Mutating a nanobody against hydrogenase maturation factor HypA

The target is hydrogenase maturation factor HypA: MHELSIVLSIIDEIGDASEARGLHNVEVVHLRVGAFSGVDRNALLFAWELACQGTPFEHARLDIETVPLVIHCTVCRQSRTPPSLYELCCPECKTPSGTIVTGRELEVVSLEVVA

The starting nanobody, numbered sequentially along its chain, is: QVQLVESGGGLVQAGGSLRLSCAASGNIGSSKTMGWYRQTPGSQRELVATIFLHRYASAGNTNYVDSVKGRFTISGDNAKNTVYLQMSSLKPEDTAVYYCNLWWRSFLRGEEYDYWGQGTQVTVSS

The two are predicted to dock like this:
């Protein structure tokens, strides 16, 4: 239940922030999810629907921005898109790279509320 | 500052029972994973049990290493940031230092937090 635990944690944290700020009507949660985060977009959306039932967020929508995997190639000294999520290497020079520029994101970037 | 206070360890005969407690204090996320790991000298720290504690859903998910299933039960009280490990049918092989762990992620801040207790000795004699 990896994705379910993630959405439950988001709901709890937003609930805390909403109570602290007096926000009562969160309509949209904007989440960035990296392609190399280990988290499945469709599984998150499914879990979101289940987790929101019976909470103040029952009608809130989860909006997911997928961020592509980008590595830094030290040989080419450039950011590169690897051939796949399973081959973390420069597509030009084939040098392996563990330097992730983007693709590991898992964060809420904004909330939309109704006053 | 986050502090973890462990209690309940000690010496017990094989077949006996112990109950470990770990109370967390400080600025802690309302959803978190708490649990117990154990370590013997010369070995890496081994997962024993974890529980996910949260506000809005029913009972949290638990996870156990196979060697303790059916003998150990983890439970938690999210309001008190406290986790318990009920250990039954103890074996000499359960002898170790048991460490409380607290982990959570803030999705609004994009940060992870990982805290460990000082450990409590459990010794099971035959």
């Amino acid at each position: 239940m990896h994705e379910l635990s993630i959405v439950l944690s988001i709901i709890d944290e937003i609930g805390d922030a909403s109570e602290a700020r007096g926000l009562h009507n969160v309509e949209v949660v904007h989440l960035r999810v990296g392609a190399f985060s280990g988290v499945d977009r469709n599984a998150l959306l499914f879990a979101w629907e289940l987790a929101c039932q019976g909470t103040p967020f029952e009608h809130a929508r989860l909006d997911i921005e997928t961020v592509p995997l980008v590595i830094h190639c030290t040989v080419c000294r450039q950011s590169r898109t690897p051939p796949s999520l399973y081959e973390l290497c420069c597509p030009e020079c084939k040098t392996p790279s563990g330097t992730i520029v983007t693709g590991r994101e898992l964060e809420v970037v904004s909330l939309e509320v109704v006053a | 500052q986050v502090q973890l206070v462990e209690s309940g360890g000690g010496l017990v005969q094989a077949g006996g029972s112990l109950r470990l407690s770990c109370a967390a204090s400080g600025n802690i996320g309302s959803s978190k994973t708490m649990g117990w790991y154990r370590q013997t000298p010369g070995s890496q720290r081994e997962l024993v049990a974890t529980i996910f504690l949260h506000r809005y859903a029913s009972a949290g998910n638990t996870n156990y290493v196979d060697s303790v299933k059916g003998r150990f039960t983890i439970s938690g009280d999210n309001a008190k940031n406290t986790v318990y490990l009920q250990m039954s049918s103890l074996k000499p092989e359960d002898t170790a230092v048991y460490y409380c762990n607290l982990w959570w992620r803030s999705f609004l801040r994009g940060e992870e937090y990982d805290y460990w207790g000082q450990g409590t000795q459990v010794t099971v004699s035959s």

All structures and changes in binding here are computed predictions, not measurements.

The S31G/R105Y form of the binder is predicted to grip the target far less tightly. In the starting design, S31 of CDR1 rests against target S9 and D12 and hydrogen-bonds to D12, while R105 of CDR3 only grazes the target. Glycine cannot make a side-chain bond, but the mutant has no reliable modeled pose, so the cause is uncertain.

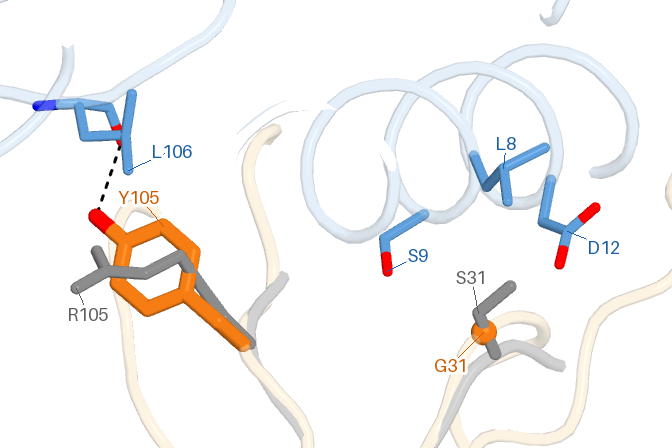
S31G/R105Y near target L8, S9, D12 and L106, with old side chains gray, new ones orange and target residues blue. Throughout, dashed lines are the polar contacts of just the one model drawn; the text goes by what most predictions agree on, which may be fewer bonds.

Should the binder carry W103E/F107I, its affinity is expected to fall sharply. W103 makes no lasting contact, but F107 of CDR3 nestles among target I6, S9, I10 and L106, and its backbone hydrogen-bonds to target E13 and V108. Branched isoleucine may fill this largely hydrophobic site poorly, although the mutant cannot be placed with confidence.

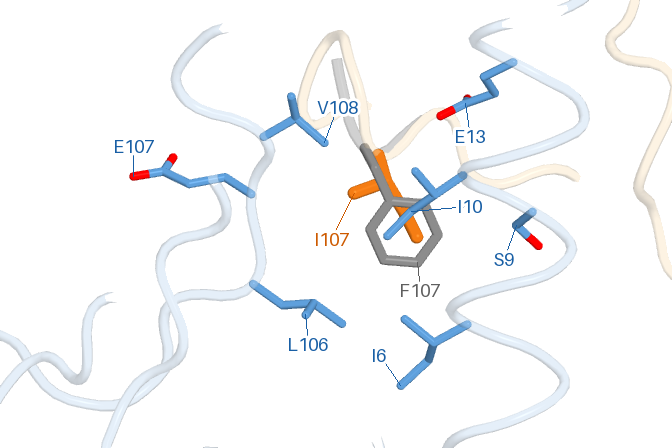
F107I beside target I6, S9, I10, E13, L106 and V108.

The S30A/R55F/S106Y/F107Y change seems, in the model, to hurt badly. Binder S30 and S106 normally hydrogen-bond to target D16 and E13, respectively, and R55 of CDR2 forms a salt bridge with D16. Stripping several polar partners from an acidic helix is a plausible cause, but no dependable pose emerges to confirm it.

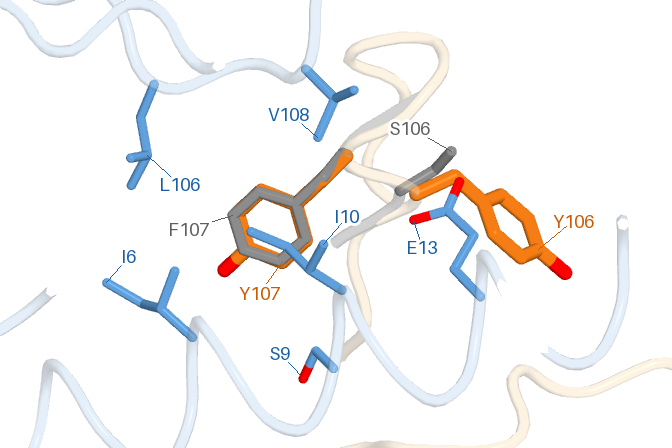
F107Y and S106Y near target I6, S9, I10, E13, L106 and V108.

With Y56L/R105Y/F107Y/R109S, the predicted hold on the target is much looser. Y107 keeps the phenylalanine's contacts, and Y105 gains a hydrogen bond to the backbone of target L106. In CDR2, however, Y56 lay against target I11, D12, T55 and P56, whereas leucine merely brushes target L8. Losing that broad aromatic contact may explain the drop, along with the lost bond from binder S30 to target D16.

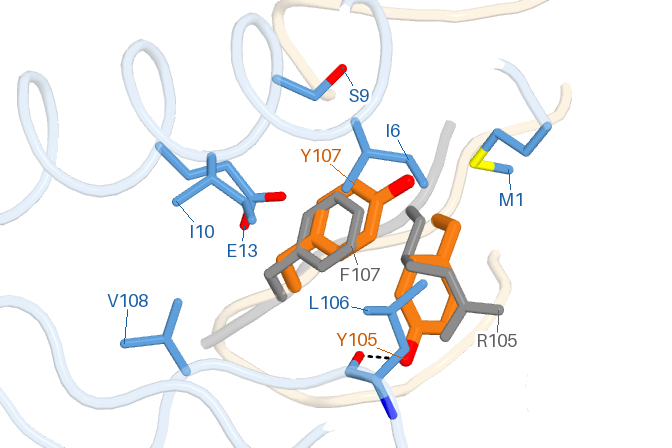
F107Y and R105Y near target I6, S9, I10, E13, L106 and V108.

What is modeled next is S31G/W103E, and it appears to impair binding. Glycine gives up the serine's hydrogen bond to target D12, and position 103 stays out of steady contact. Either the lost bond or an indirect effect on CDR3 could be responsible.

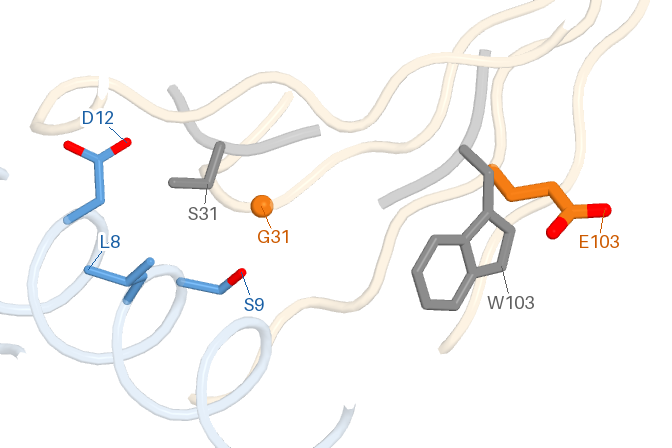
S31G/W103E, shown with target L8, S9 and D12.

The R55H/L108Y form is predicted to grip less tightly. In CDR3, Y108 keeps the leucine's contacts with target E13 and V108 and also reaches I14 and A17. H55 retains a backbone hydrogen bond to target D12 but loses the salt bridge with D16, which probably outweighs the added surface. The starting design remains the parent sequence, the best so far and the basis for further mutation.

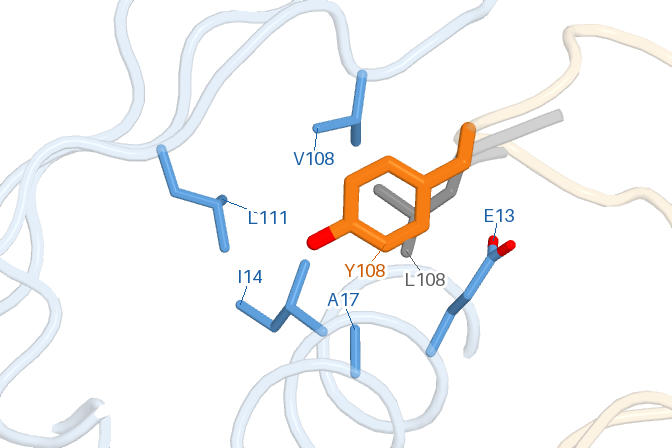
L108Y beside target E13, I14, A17, V108 and L111.

Should the binder carry S31G/A57G/L108F/R109F, its affinity is expected to rise. F108 extends to target I14 and A17, as tyrosine did, but now R55 is intact. G31 and G57 give up contacts, F109 makes no steady one, and binder F52 withdraws from target S5 and L8, while binder H54 gains a hydrogen bond to target D12. The larger hydrophobic contact at 108 is a likely contributor, though no mutation is tested alone. This mutant becomes the parent sequence.

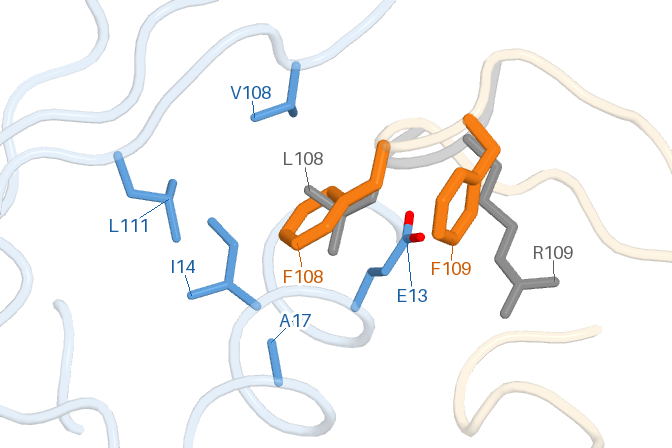
L108F and R109F near target E13, I14, A17, V108 and L111.

The F52N/Y56W change seems to help predicted binding. Position 52 in CDR2 is marginal to the interface with either side chain. W56 covers target I11, G15, T55, P56 and F57, as tyrosine did in the parent sequence, but loses contact with D12. The contacts do not explain the gain. Both mutations are carried forward.

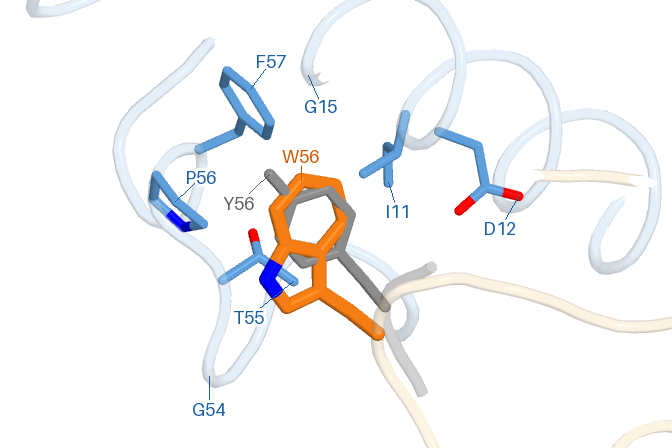
Y56W against target I11, D12, G15, T55, P56 and F57.

With G29P/H54T/W56Y/R105Y, the predicted hold is about the same. Binder H54 touched target L8, S9 and D12 and hydrogen-bonded to D12, whereas threonine hardly reaches D12. Y56 regains a backbone bond to that aspartate, Y105 bonds to the backbone of target L106 as arginine did, and position 29 stays peripheral. Gains and losses may cancel, and the parent sequence is kept.

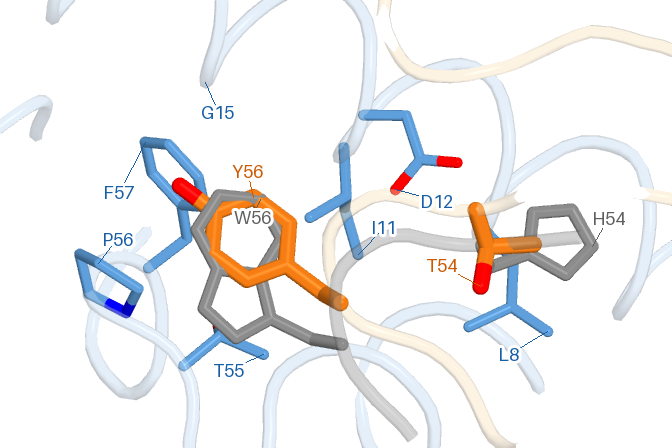
W56Y and H54T near target L8, I11, D12, G15, T55, P56 and F57.

Modeled next is H54T/W56Y/R105Y/F108L, which appears to impair binding severely. It differs from the preceding mutant only in having glycine at 29 and leucine at 108. Leucine no longer reaches target I14 and A17, and binder S30 loses its backbone bond to target D16. The comparison suggests that the ring at 108 matters, although a role for proline is not excluded.

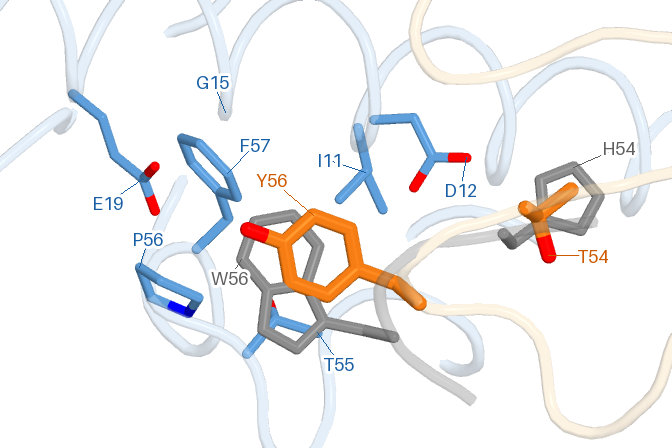
W56Y and H54T beside target I11, D12, G15, T55, P56 and F57.

The N52P/F108V form is predicted to grip far less tightly. Valine touches only target E13, giving up I14, A17 and V108, so it is probably too short to span this patch. P52 makes no steady contact and might also distort CDR2.

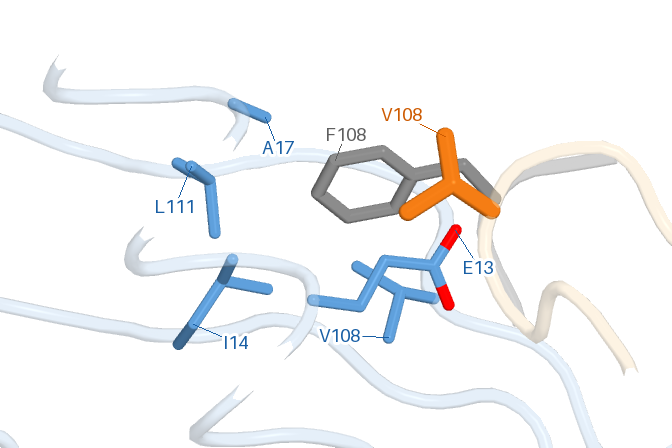
F108V near target E13, I14, A17, V108 and L111.

Should the binder carry H54S/R105Y, its affinity is expected to fall steeply. Serine keeps a hydrogen bond to target D12 but lacks the histidine ring's contact with L8 and S9. Binder S30 again loses its backbone bond to target D16. A hydrogen bond alone may not replace histidine, though the comparable losses with threonine were tolerated in one combination.

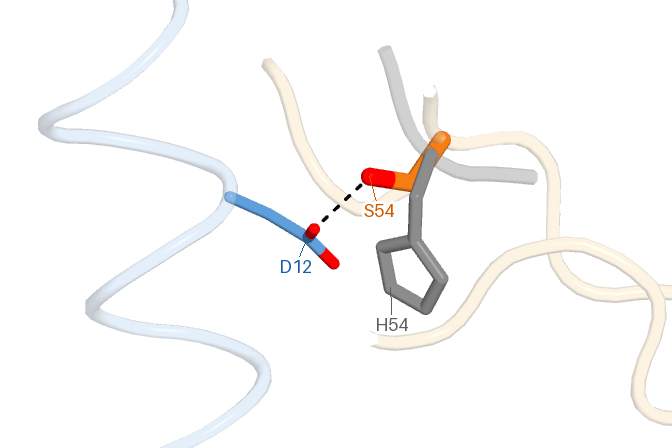
H54S beside target D12, with the old binder laid onto the new pose.

The R105G/F108Y change seems to hurt predicted binding greatly. Glycine loses the arginine's hydrogen bond to the backbone of target L106. Y108 here misses target I14 and A17, which it reached in an earlier mutant, so the loss may reflect a shifted loop more than the added hydroxyl.

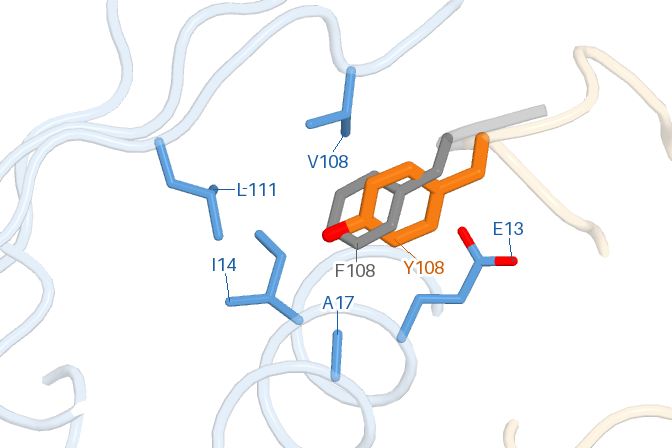
F108Y near target E13, I14, A17, V108 and L111.

With L53I/F107M, the predicted hold is much looser, and the binder finds no convincing pose. L53 of CDR2 only skims target D12, so suspicion falls on position 107. Flexible methionine may be a poor substitute for a flat ring between target I6, I10 and L106.

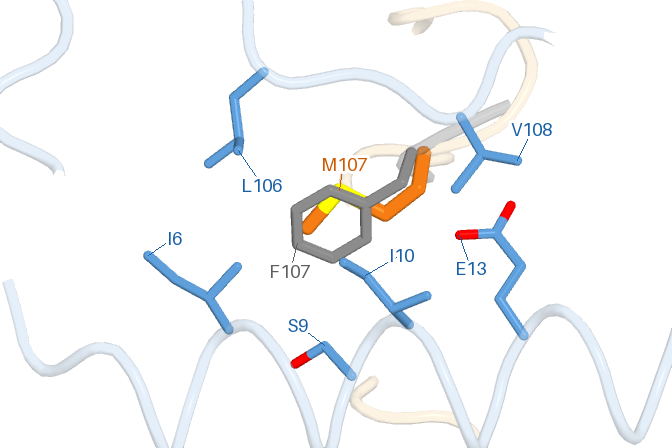
F107M beside target I6, S9, I10, E13, L106 and V108.

The combination G29Y/G31L/F107L/F108Y appears in the model to impair binding heavily. It puts bulk on two CDR1 glycines near target D16 and D12 and alters both hydrophobic anchors of CDR3. With no trustworthy pose, these effects cannot be separated.

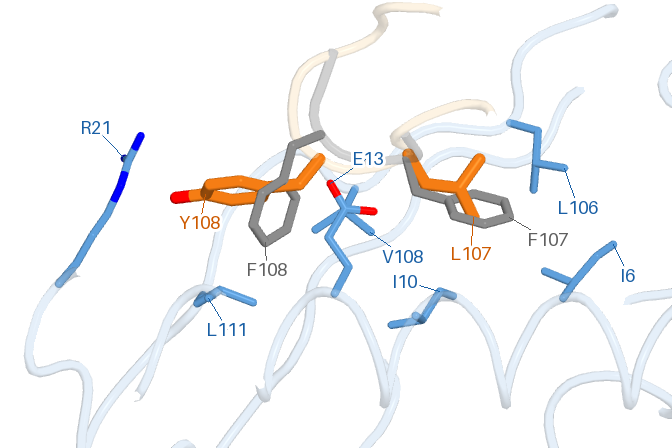
F107L and F108Y near target I6, I10, E13, L106, V108 and L111.

The L53F/R105S form is predicted to grip far less tightly, and its placement is also uncertain. Serine is probably too short to reach the backbone of target L106 as R105 does, while a ring at 53 could crowd CDR2.

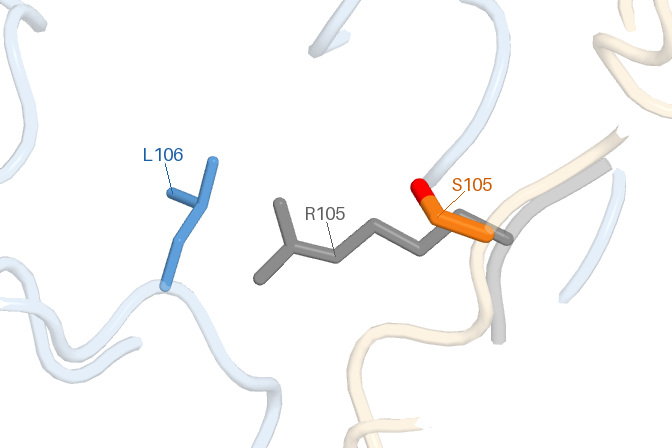
R105S beside target L106, with the mutant laid onto the earlier design's pose.

Should the binder carry W56Y/R105Y, its affinity is expected to rise. Y56 covers the same target residues as tryptophan, and Y105 preserves the bond to the backbone of target L106. Nearby, binder R55 settles against target D12 and G15, and binder F107 against target V108, suggesting a closer overall fit. This pair also appeared in two mutants carrying H54T, neither of which improved, which argues for keeping histidine. Both mutations are retained.

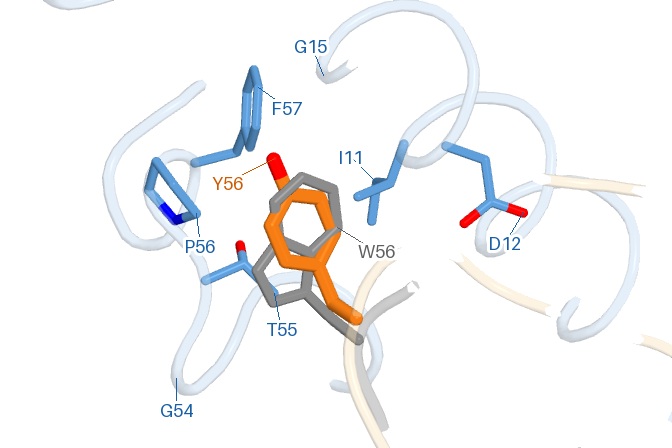
W56Y against target I11, D12, G15, T55, P56 and F57.

This mutant is the best design overall, with a confidently modeled interface and far stronger predicted binding than the start. It carries S31G/F52N/A57G/R105Y/L108F/R109F, and its sequence is: QVQLVESGGGLVQAGGSLRLSCAASGNIGSGKTMGWYRQTPGSQRELVATINLHRYGSAGNTNYVDSVKGRFTISGDNAKNTVYLQMSSLKPEDTAVYYCNLWWYSFFFGEEYDYWGQGTQVTVSS

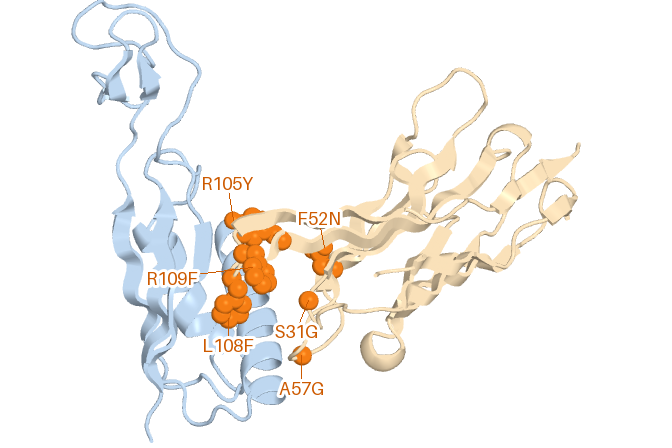
The final complex, with the target pale blue, the binder pale orange and side chains that differ from the start as orange spheres.

Against HypA, the predictions favor aromatic side chains on the hydrophobic patches flanking an acidic helix. Binder F107 fills the site at target I6, I10 and L106 while its backbone pairs with target V108, and binder F108 reaches target I14 and A17. Tyrosine or tryptophan at binder position 56 covers target I11, G15 and T55 to F57.

The target's acidic residues call for hydrogen-bond donors and positive charge: binder H54 for D12, S30 for D16, R55 for D16 and E19, and S106 for E13. Binder position 105 suits a long donor, tyrosine or arginine, that reaches the backbone of target L106. The predictions disfavor replacing F107 or R55, shortening 105 or 108, and putting leucine at 56 or a small residue at 54, although each of these was tested only alongside other mutations.